Side-chain swaps in a minibinder against an NTP pyrophosphohydrolase

The target is an NTP pyrophosphohydrolase from unclassified Actinomycetes.

Target sequence: MLLESPLGVPSALVDARPAAVLVALFPEEGETHLVLMKRPDSAPSHKGEISFPGGNRSSNDSNLRETALREAHEEVGISPEAVEVLAELPTIGTVKGAFAITPFVGFISERPALVADPREVDEVFTVALSELLHPETWHSERWDLWGEEFDMSFYLLENETVWGATARILTGLLVALTEF

Starting minibinder sequence: SREERAKEFASSVVFEEFGPLAETEEDFENLYRAFASNSRSKEEIIDVFERYADEALTEEQKEVLERFIERVR

This is the structural model for those sequences.
Amino acid sequence: MLLESPLGVPSALVDARPAAVLVALFPEEGETHLVLMKRPDSAPSHKGEISFPGGNRSSNDSNLRETALREAHEEVGISPEAVEVLAELPTIGTVKGAFAITPFVGFISERPALVADPREVDEVFTVALSELLHPETWHSERWDLWGEEFDMSFYLLENETVWGATARILTGLLVALTEF
Amino acid sequence: SREERAKEFASSVVFEEFGPLAETEEDFENLYRAFASNSRSKEEIIDVFERYADEALTEEQKEVLERFIERVR
Repeated sequence: MLLESPLGVPSALVDARPAAVLVALFPEEGETHLVLMKRPDSAPSHKGEISFPGGNRSSNDSNLRETALREAHEEVGISPEAVEVLAELPTIGTVKGAFAITPFVGFISERPALVADPREVDEVFTVALSELLHPETWHSERWDLWGEEFDMSFYLLENETVWGATARILTGLLVALTEF
Repeated sequence: SREERAKEFASSVVFEEFGPLAETEEDFENLYRAFASNSRSKEEIIDVFERYADEALTEEQKEVLERFIERVR
């Protein structure tokens, strides 16, 4: 069972709601890019947080892979038929233990048509792996609060900062991609 | 600078995650000390606490925070 983000107080072991995200990779200009989105400022928590497309498993989803594809289509317009799912990354937990997020790595042969659903998404954008791998993009601070030590890390993009569960998923992805 | 952006962003995240757990002036003092241990000045810490209090804290917690800030200033 995955525990919550290194930024938060560890939650008790609780059954978390299953969620999935799509790590949508596509080639452009000689390198790999991925799709991210910004949550609306009106969200009850994580306002303005950058995330992969995704959401909670629905009663009609046969599995979390279907959740990832369905949510990506609904939120940012990625056609499920264009996505070849290559891998499943380790499930991680969120702050308070409300969700268990399983990332699915999907390949799209060319830049997808991206259309943000304004009810769920403030902005959709893409990022090149070269920017994510730039030495000054990744940053980490060590904190000690109420007897707990944790590392807080994030990716500082030009106009946005990626943190929390999304940053953890990005780091795992980048390690996997650069080791092989 | 990216370092300054990272520092400011980290401060906001830490306060939004841990501020809601503070109930007493001692809790806010411990939170303050953690920020100070991470190279934040008194002015930077007070700015963060005041800027994010409305979104992160209950009215009761904000009253406690105000008393703490008056004592620290």

Every structure and every effect on binding described here is computed, not measured.

In the binder's first helix, V13 rests against target M152 and W163, and F18 against target L145, W146 and F150. Does V13M/F18Y leave the binder's affinity intact?

Result: Predicted affinity actually increases, and this variant becomes the current lead. The methionine keeps target W163 and trades M152 for P6 and H46, while the tyrosine retains the old ring's partners and adds target L7. Longer reach toward the target's loops may explain the gain, though neither swap can be credited alone.

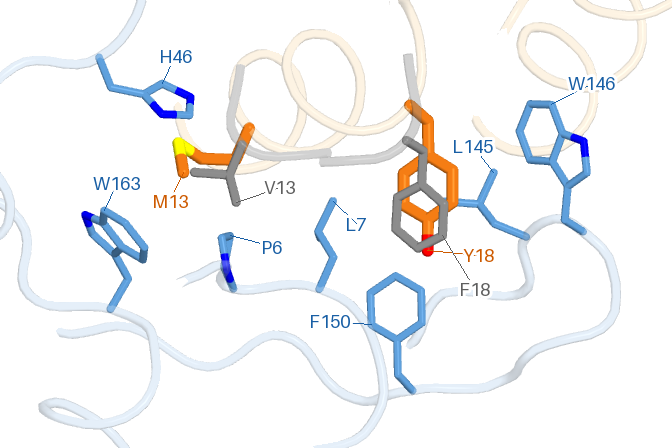
V13M/F18Y, with old side chains in gray, new ones in orange, and target P6, L7, H46, L145, W146, F150 and W163 in blue. Only one of the repeated predictions is pictured each time, with dashes for its possible hydrogen bonds; the description keeps to bonds found in a majority of the models.

Binder M13 now meets target P6, H46 and W163. One turn along, binder E17 touches target L7 and forms a salt bridge with K96. Is M13F/E17Q an improvement over the current lead?

Result: No, it is a predicted step backward. The phenylalanine lies against target V95, M152 and W163, and the glutamine only grazes V95 and K96. Losing the charge pair, the contacts around target P6, or both is the likely cost.

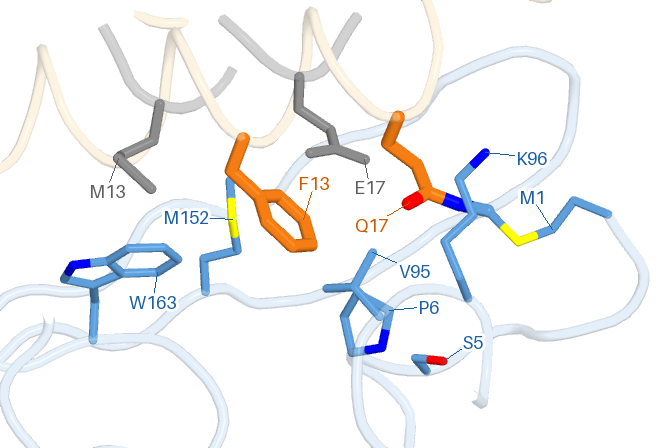
M13F/E17Q beside target P6, V95, K96, M152 and W163.

Binder E17 therefore keeps target L7 and K96, while A34, in the binder's second helix, touches target L145. Does E17R/A34P compromise binding relative to the current lead?

Result: Yes, predicted binding suffers severely, and the binder cannot be placed reliably on the target. Arginine may be repelled by target K96, and proline, which lacks a backbone amide hydrogen, may disrupt the helix.

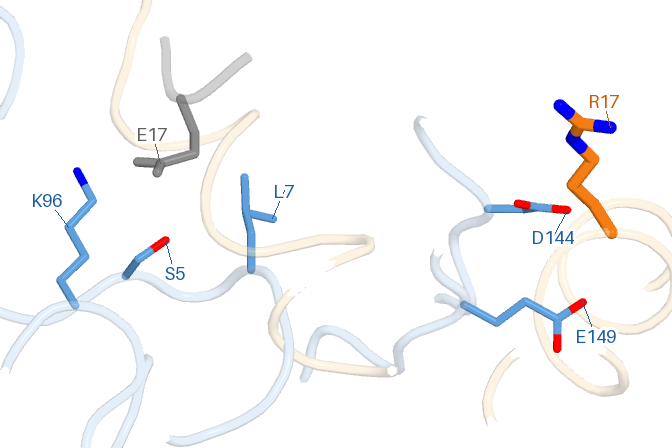
E17R, with the variant laid onto the earlier design's pose, near target S5, L7 and K96.

Binder E16 touches target S45 and hydrogen-bonds to H46. In a binder loop, R40 forms a salt bridge with target E141 and lies against W143. Good or bad for binding: E16Q/R40V?

Result: Bad, by the prediction. The binder shifts, the glutamine only brushes target H46, and the valine keeps W143 but cannot pair with E141. Binder K7 picks up that salt bridge, apparently without making up for the losses.

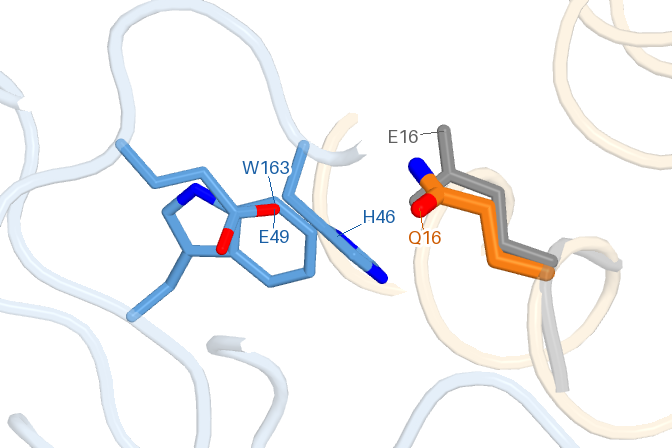
E16Q, with the old binder laid onto the new pose, near target H46, E49 and W163.

Two small binder residues, V14 and A34, touch target W143 and L145 respectively. Does V14F/A34M leave affinity intact?

Result: No, predicted affinity drops. Both larger side chains reach target W143 and L145, with the phenylalanine adding F150 and M152 and the methionine adding W146. Yet the binder shifts and loses contacts with target P6 and L7, suggesting that bulk here spoils the fit elsewhere.

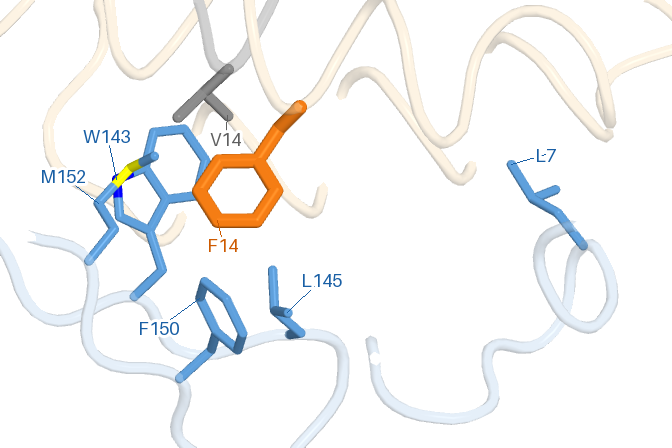
V14F among target L7, W143, L145, F150 and M152.

Binder A10, in the first helix, sits against target M152 and F154, and binder A34 still meets target L145. Does A10V/A34P improve on the current lead?

Result: No, it is a large step backward in modelled binding. The valine adds target E141 and W143 and the proline adds W143, but binder R2 loses its hydrogen bond to the backbone of target E136. A proline within a helix is again suspect, although valine may also fit poorly beside a carboxylate.

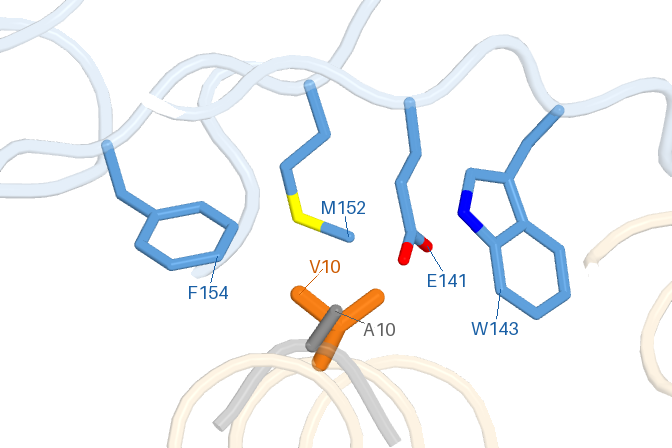
A10V beside target E141, W143, M152 and F154.

Early in the first helix, binder R5 touches target L156 and hydrogen-bonds to the L157 backbone. The binder's loop residue N38 touches target W143 and bonds to the R142 backbone. Does R5S/N38D compromise binding?

Result: Yes, heavily, according to the prediction. Serine scarcely reaches target L156, and aspartate brings a negative charge close to target E141. Both backbone hydrogen bonds disappear, and repulsion probably adds to the damage.

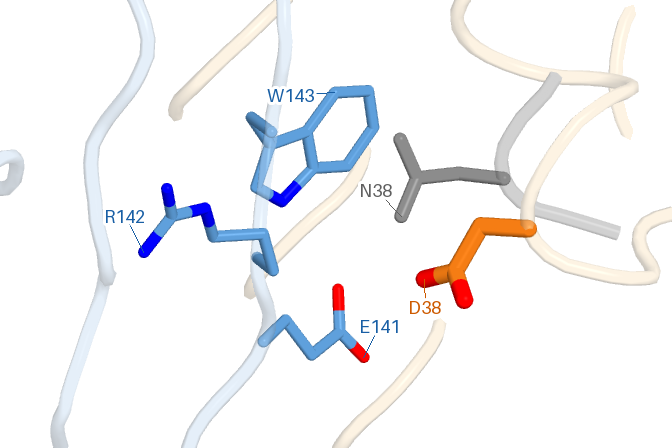
N38D near target E141, R142 and W143.

Return to binder A10, against target M152 and F154, and consider also A22, in a binder loop with no lasting target contact. Good or bad for binding: A10T/A22M?

Result: Good, as computed, and this variant becomes the current lead. Threonine keeps both contacts and hydrogen-bonds to target E141, which the similarly sized valine cannot do. The methionine finds no steady partner, so the hydroxyl is the more visible explanation, though the swaps are not tested separately. Elsewhere, binder A34 moves to target W146, and binder N38 now bonds to the backbone of target D144.

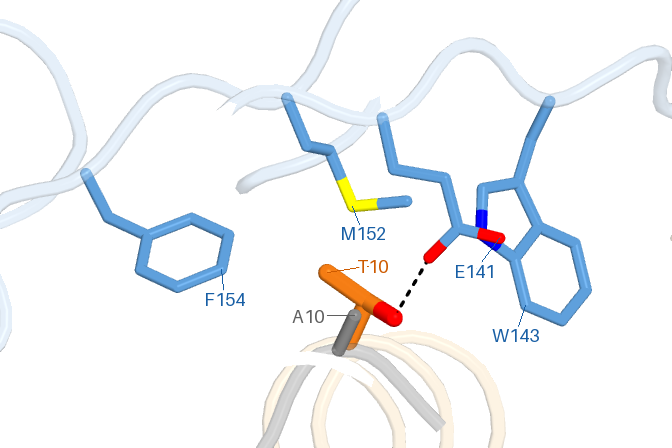
A10T beside target E141, W143, M152 and F154.

Binder V14 now nestles among target L7, W143, L145 and M152, while F35, in the binder's second helix, leans on target W143. Does affinity survive V14T/F35W?

Result: No, predicted affinity falls sharply. Both new side chains contact only target W143, and the binder shifts, losing contacts with target P6 and L7. A hydroxyl probably suits this greasy patch poorly, and the larger ring may contribute to the displacement.

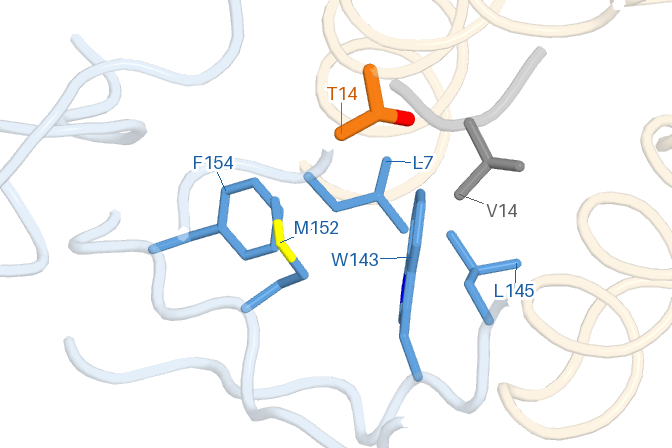
V14T among target L7, W143, L145, M152 and F154.

Binder R40 still pairs with target E141 and lies along W143. Is the R40Y variant an improvement over the current lead?

Result: No, it is a major predicted setback. Tyrosine preserves the contact with target W143 but gives up the salt bridge, and binder V14 loses target M152. Valine also kept the tryptophan contact in a losing variant, which suggests that this position needs its positive charge.

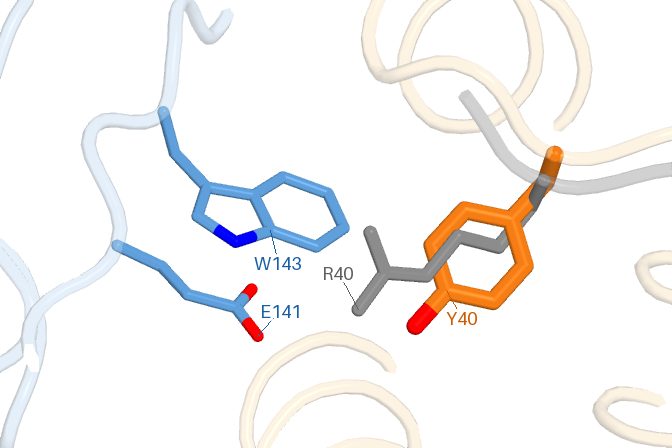
R40Y beside target E141 and W143.

In the current lead, binder M13 touches target P6 and W163, and binder F35 touches target W143. Does M13F/F35L compromise binding?

Result: Yes, modelled binding is far weaker. The leucine still meets target W143, but the phenylalanine again trades P6 for M152, and binder E17 and Y18 both lose target L7. Both variants with F13 fare worse, hinting that flexible methionine fits better, though each carries a second swap.

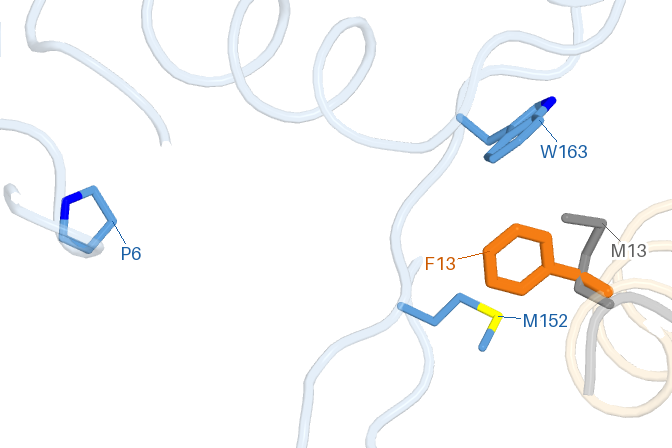
M13F near target P6, M152 and W163.

Binder R5 continues to touch target L156 and hydrogen-bond to the L157 backbone. Good or bad for binding: R5Y?

Result: Very bad, the prediction says. Tyrosine keeps target L156 but loses the backbone bond. The binder shifts, and its T10 lets go of target F154 and the hydrogen bond to E141. Together with the serine variant, this suggests that arginine's long reach to the backbone anchors the helix.

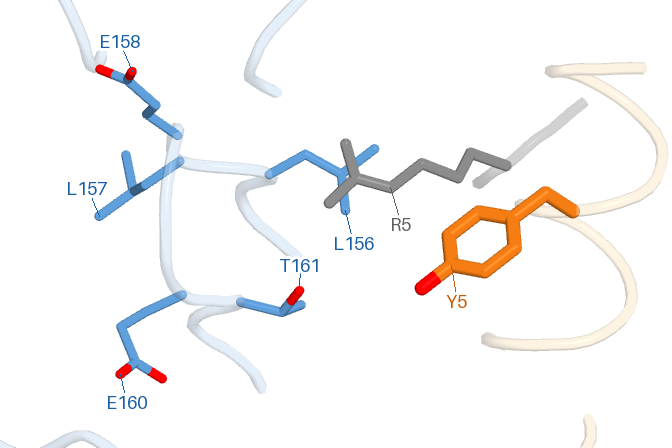
R5Y beside target L156, L157, E158, E160 and T161.

Binder A34 touches target W146, while binder N38 meets target W143 and bonds to the D144 backbone. Does A34G/N38Q leave affinity intact?

Result: No, computed affinity drops steeply. Glycine only skims target W143 and L145, and glutamine keeps W143 but bonds to the R142 backbone instead. Binder R40 also loses target W143. Glycine may loosen the helix, and the longer amide may unsettle the loop that follows.

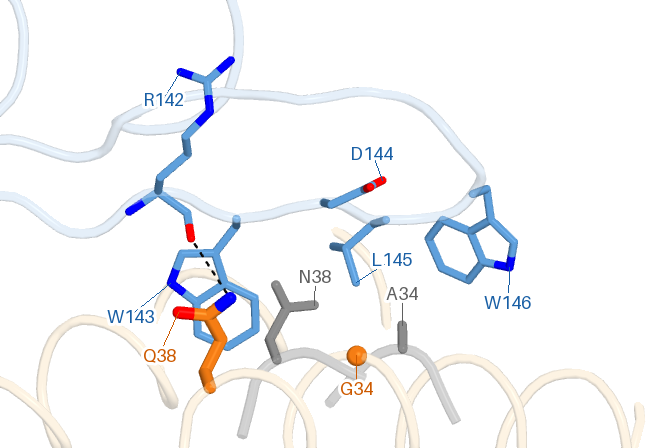
A34G/N38Q along target R142, W143, D144, L145 and W146.

At the end of the first helix, binder L21 makes no consistent contact with the target. Is L21K an improvement over the current lead?

Result: Yes, it is a predicted improvement and becomes the current lead. The lysine has no steady partner either. Elsewhere, binder T10 gains a hydrogen bond to target W143, and binder V14 loses target M152. The contacts do not clearly explain the gain.

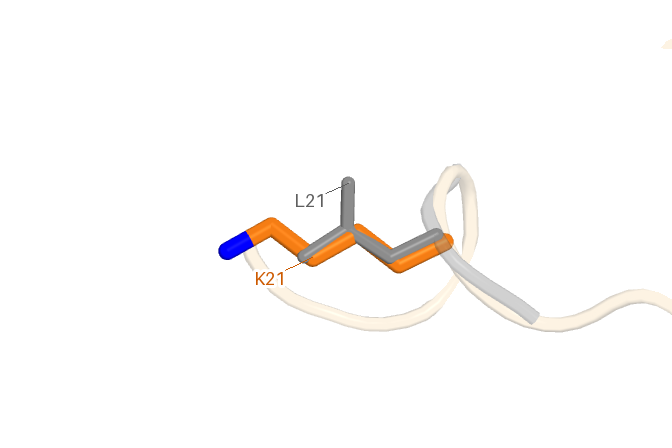
L21K, with no target residue close enough to be drawn.

Binder S11, in the first helix, just brushes target W143, and binder L31, in the second, rests on target W146. Does S11F/L31V compromise binding?

Result: Yes, predicted binding is much poorer. The valine keeps target W146, while the phenylalanine finds no stable contact. Binder T10 loses target F154 and its hydrogen bonds to E141 and W143, so a bulky neighbor may be disturbing it, although the shorter side chain at 31 could share the blame.

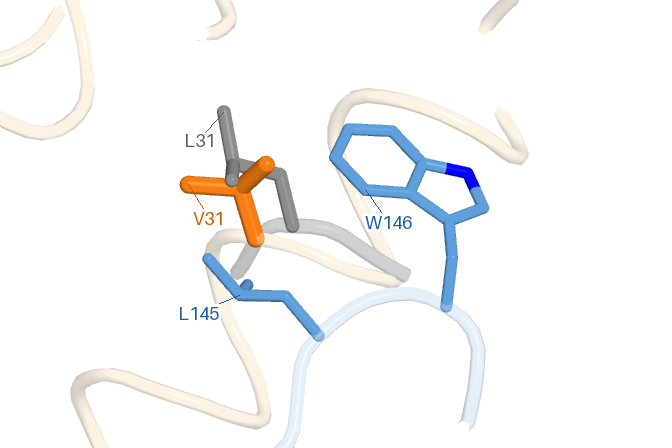
L31V, with the old binder laid onto the new pose, near target L145 and W146.

Binder A34 sits against target W146, and E55, in the binder's third helix, has no regular partner on the target. Good or bad for binding: A34E/E55N?

Result: Neither, as predicted binding is about the same, and the current lead stays. The glutamate touches target L145 and hydrogen-bonds to both the backbone and side chain of W146, while the asparagine meets target P44 and S45. The cost of stripping water from polar groups may offset the new bonds.

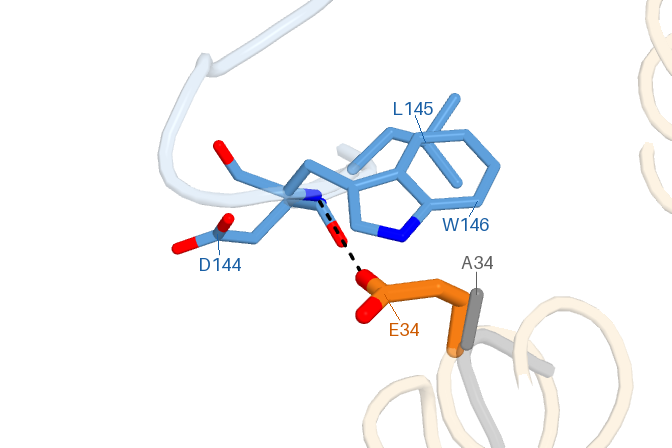
A34E beside target D144, L145 and W146.

Binder S11 still makes only glancing contact with target W143. Does S11R leave affinity intact?

Result: No, expected affinity falls a long way, and no reliable bound arrangement emerges. There are thus no contacts to explain the loss, but this and the phenylalanine variant suggest that position 11 tolerates large side chains poorly.

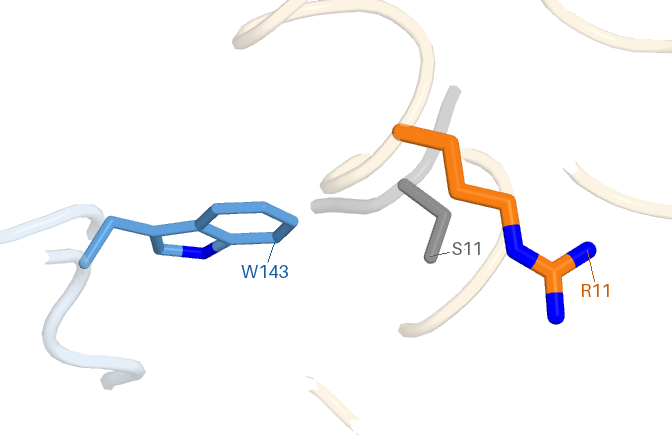
S11R near target W143.

In the binder's second helix, A34 touches target W146, while S37 has no persistent target contact. Is A34G/S37G an improvement over the current lead?

Result: No, it is a large predicted step backward. Binder G34 only grazes target D144, W143 and L145, and binder G37 remains without a partner. In the first helix, binder M13 loses target W163 and binder V14 loses target L145. Two glycines plausibly weaken the second helix and its support for the first.

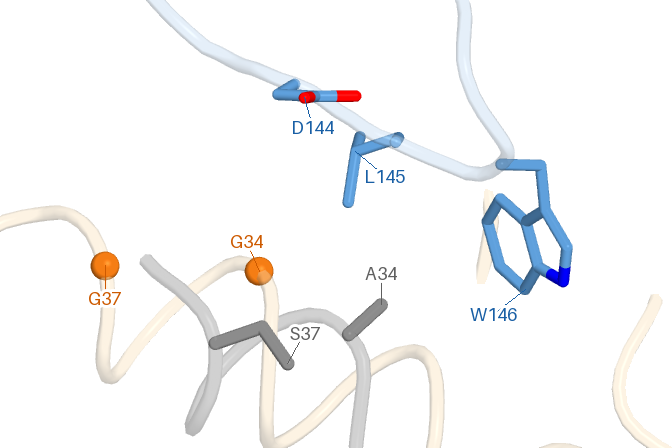
A34G/S37G near target D144, L145 and W146.

The best design overall is the L21K variant, which carries A10T/V13M/F18Y/L21K/A22M relative to the start. It is predicted to bind far better than the starting design, with a confidently modelled interface.

Final sequence: SREERAKEFTSSMVFEEYGPKMETEEDFENLYRAFASNSRSKEEIIDVFERYADEALTEEQKEVLERFIERVR

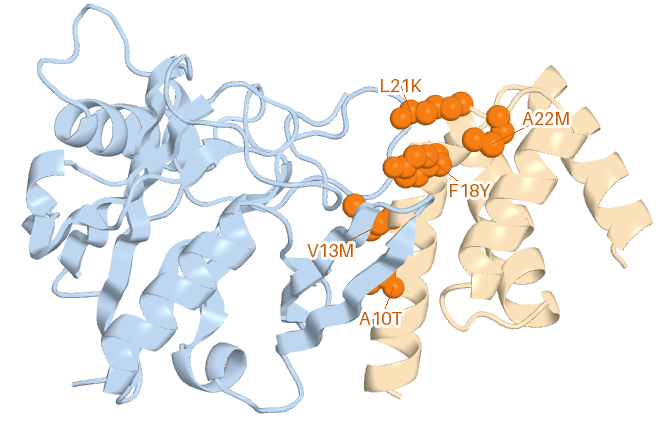
The whole final complex, with the target in pale blue, the binder in pale orange and the side chains that differ from the start as orange spheres.

So what does this target want from a binder? The predictions favor a hydrophobic face spread over two helices. On the first, binder A6 and F9 cover target H139, F154, T161 and W163, and a compact V14 fits against target W143 and L145. Binder M13 and Y18, favored as a pair, extend that face to target P6 and L7. On the second helix, binder L31 and A34 meet target W146, and binder F35 meets target W143.

Around that face, the predictions favor precisely placed polar groups: arginines at binder positions 2 and 5 for the backbone of target E136 and L157, threonine at 10 for target E141 and W143, glutamate at 17 for target K96, asparagine at 38 for the backbone of target D144, and arginine at 40 for target E141. Lysine is preferred to leucine at binder position 21, for no clear structural reason.

The predictions argue most directly against tyrosine in place of binder R5 or R40, and against arginine at 11. With less certainty, because the swaps come in pairs, they disfavor phenylalanine at 11, 13 or 14, threonine at 14, losing the acid at 17, resizing F35, aspartate or glutamate at 38, and proline or glycine in the second helix. Added contacts alone do not ensure better predicted binding, especially when they displace ones the binder already has.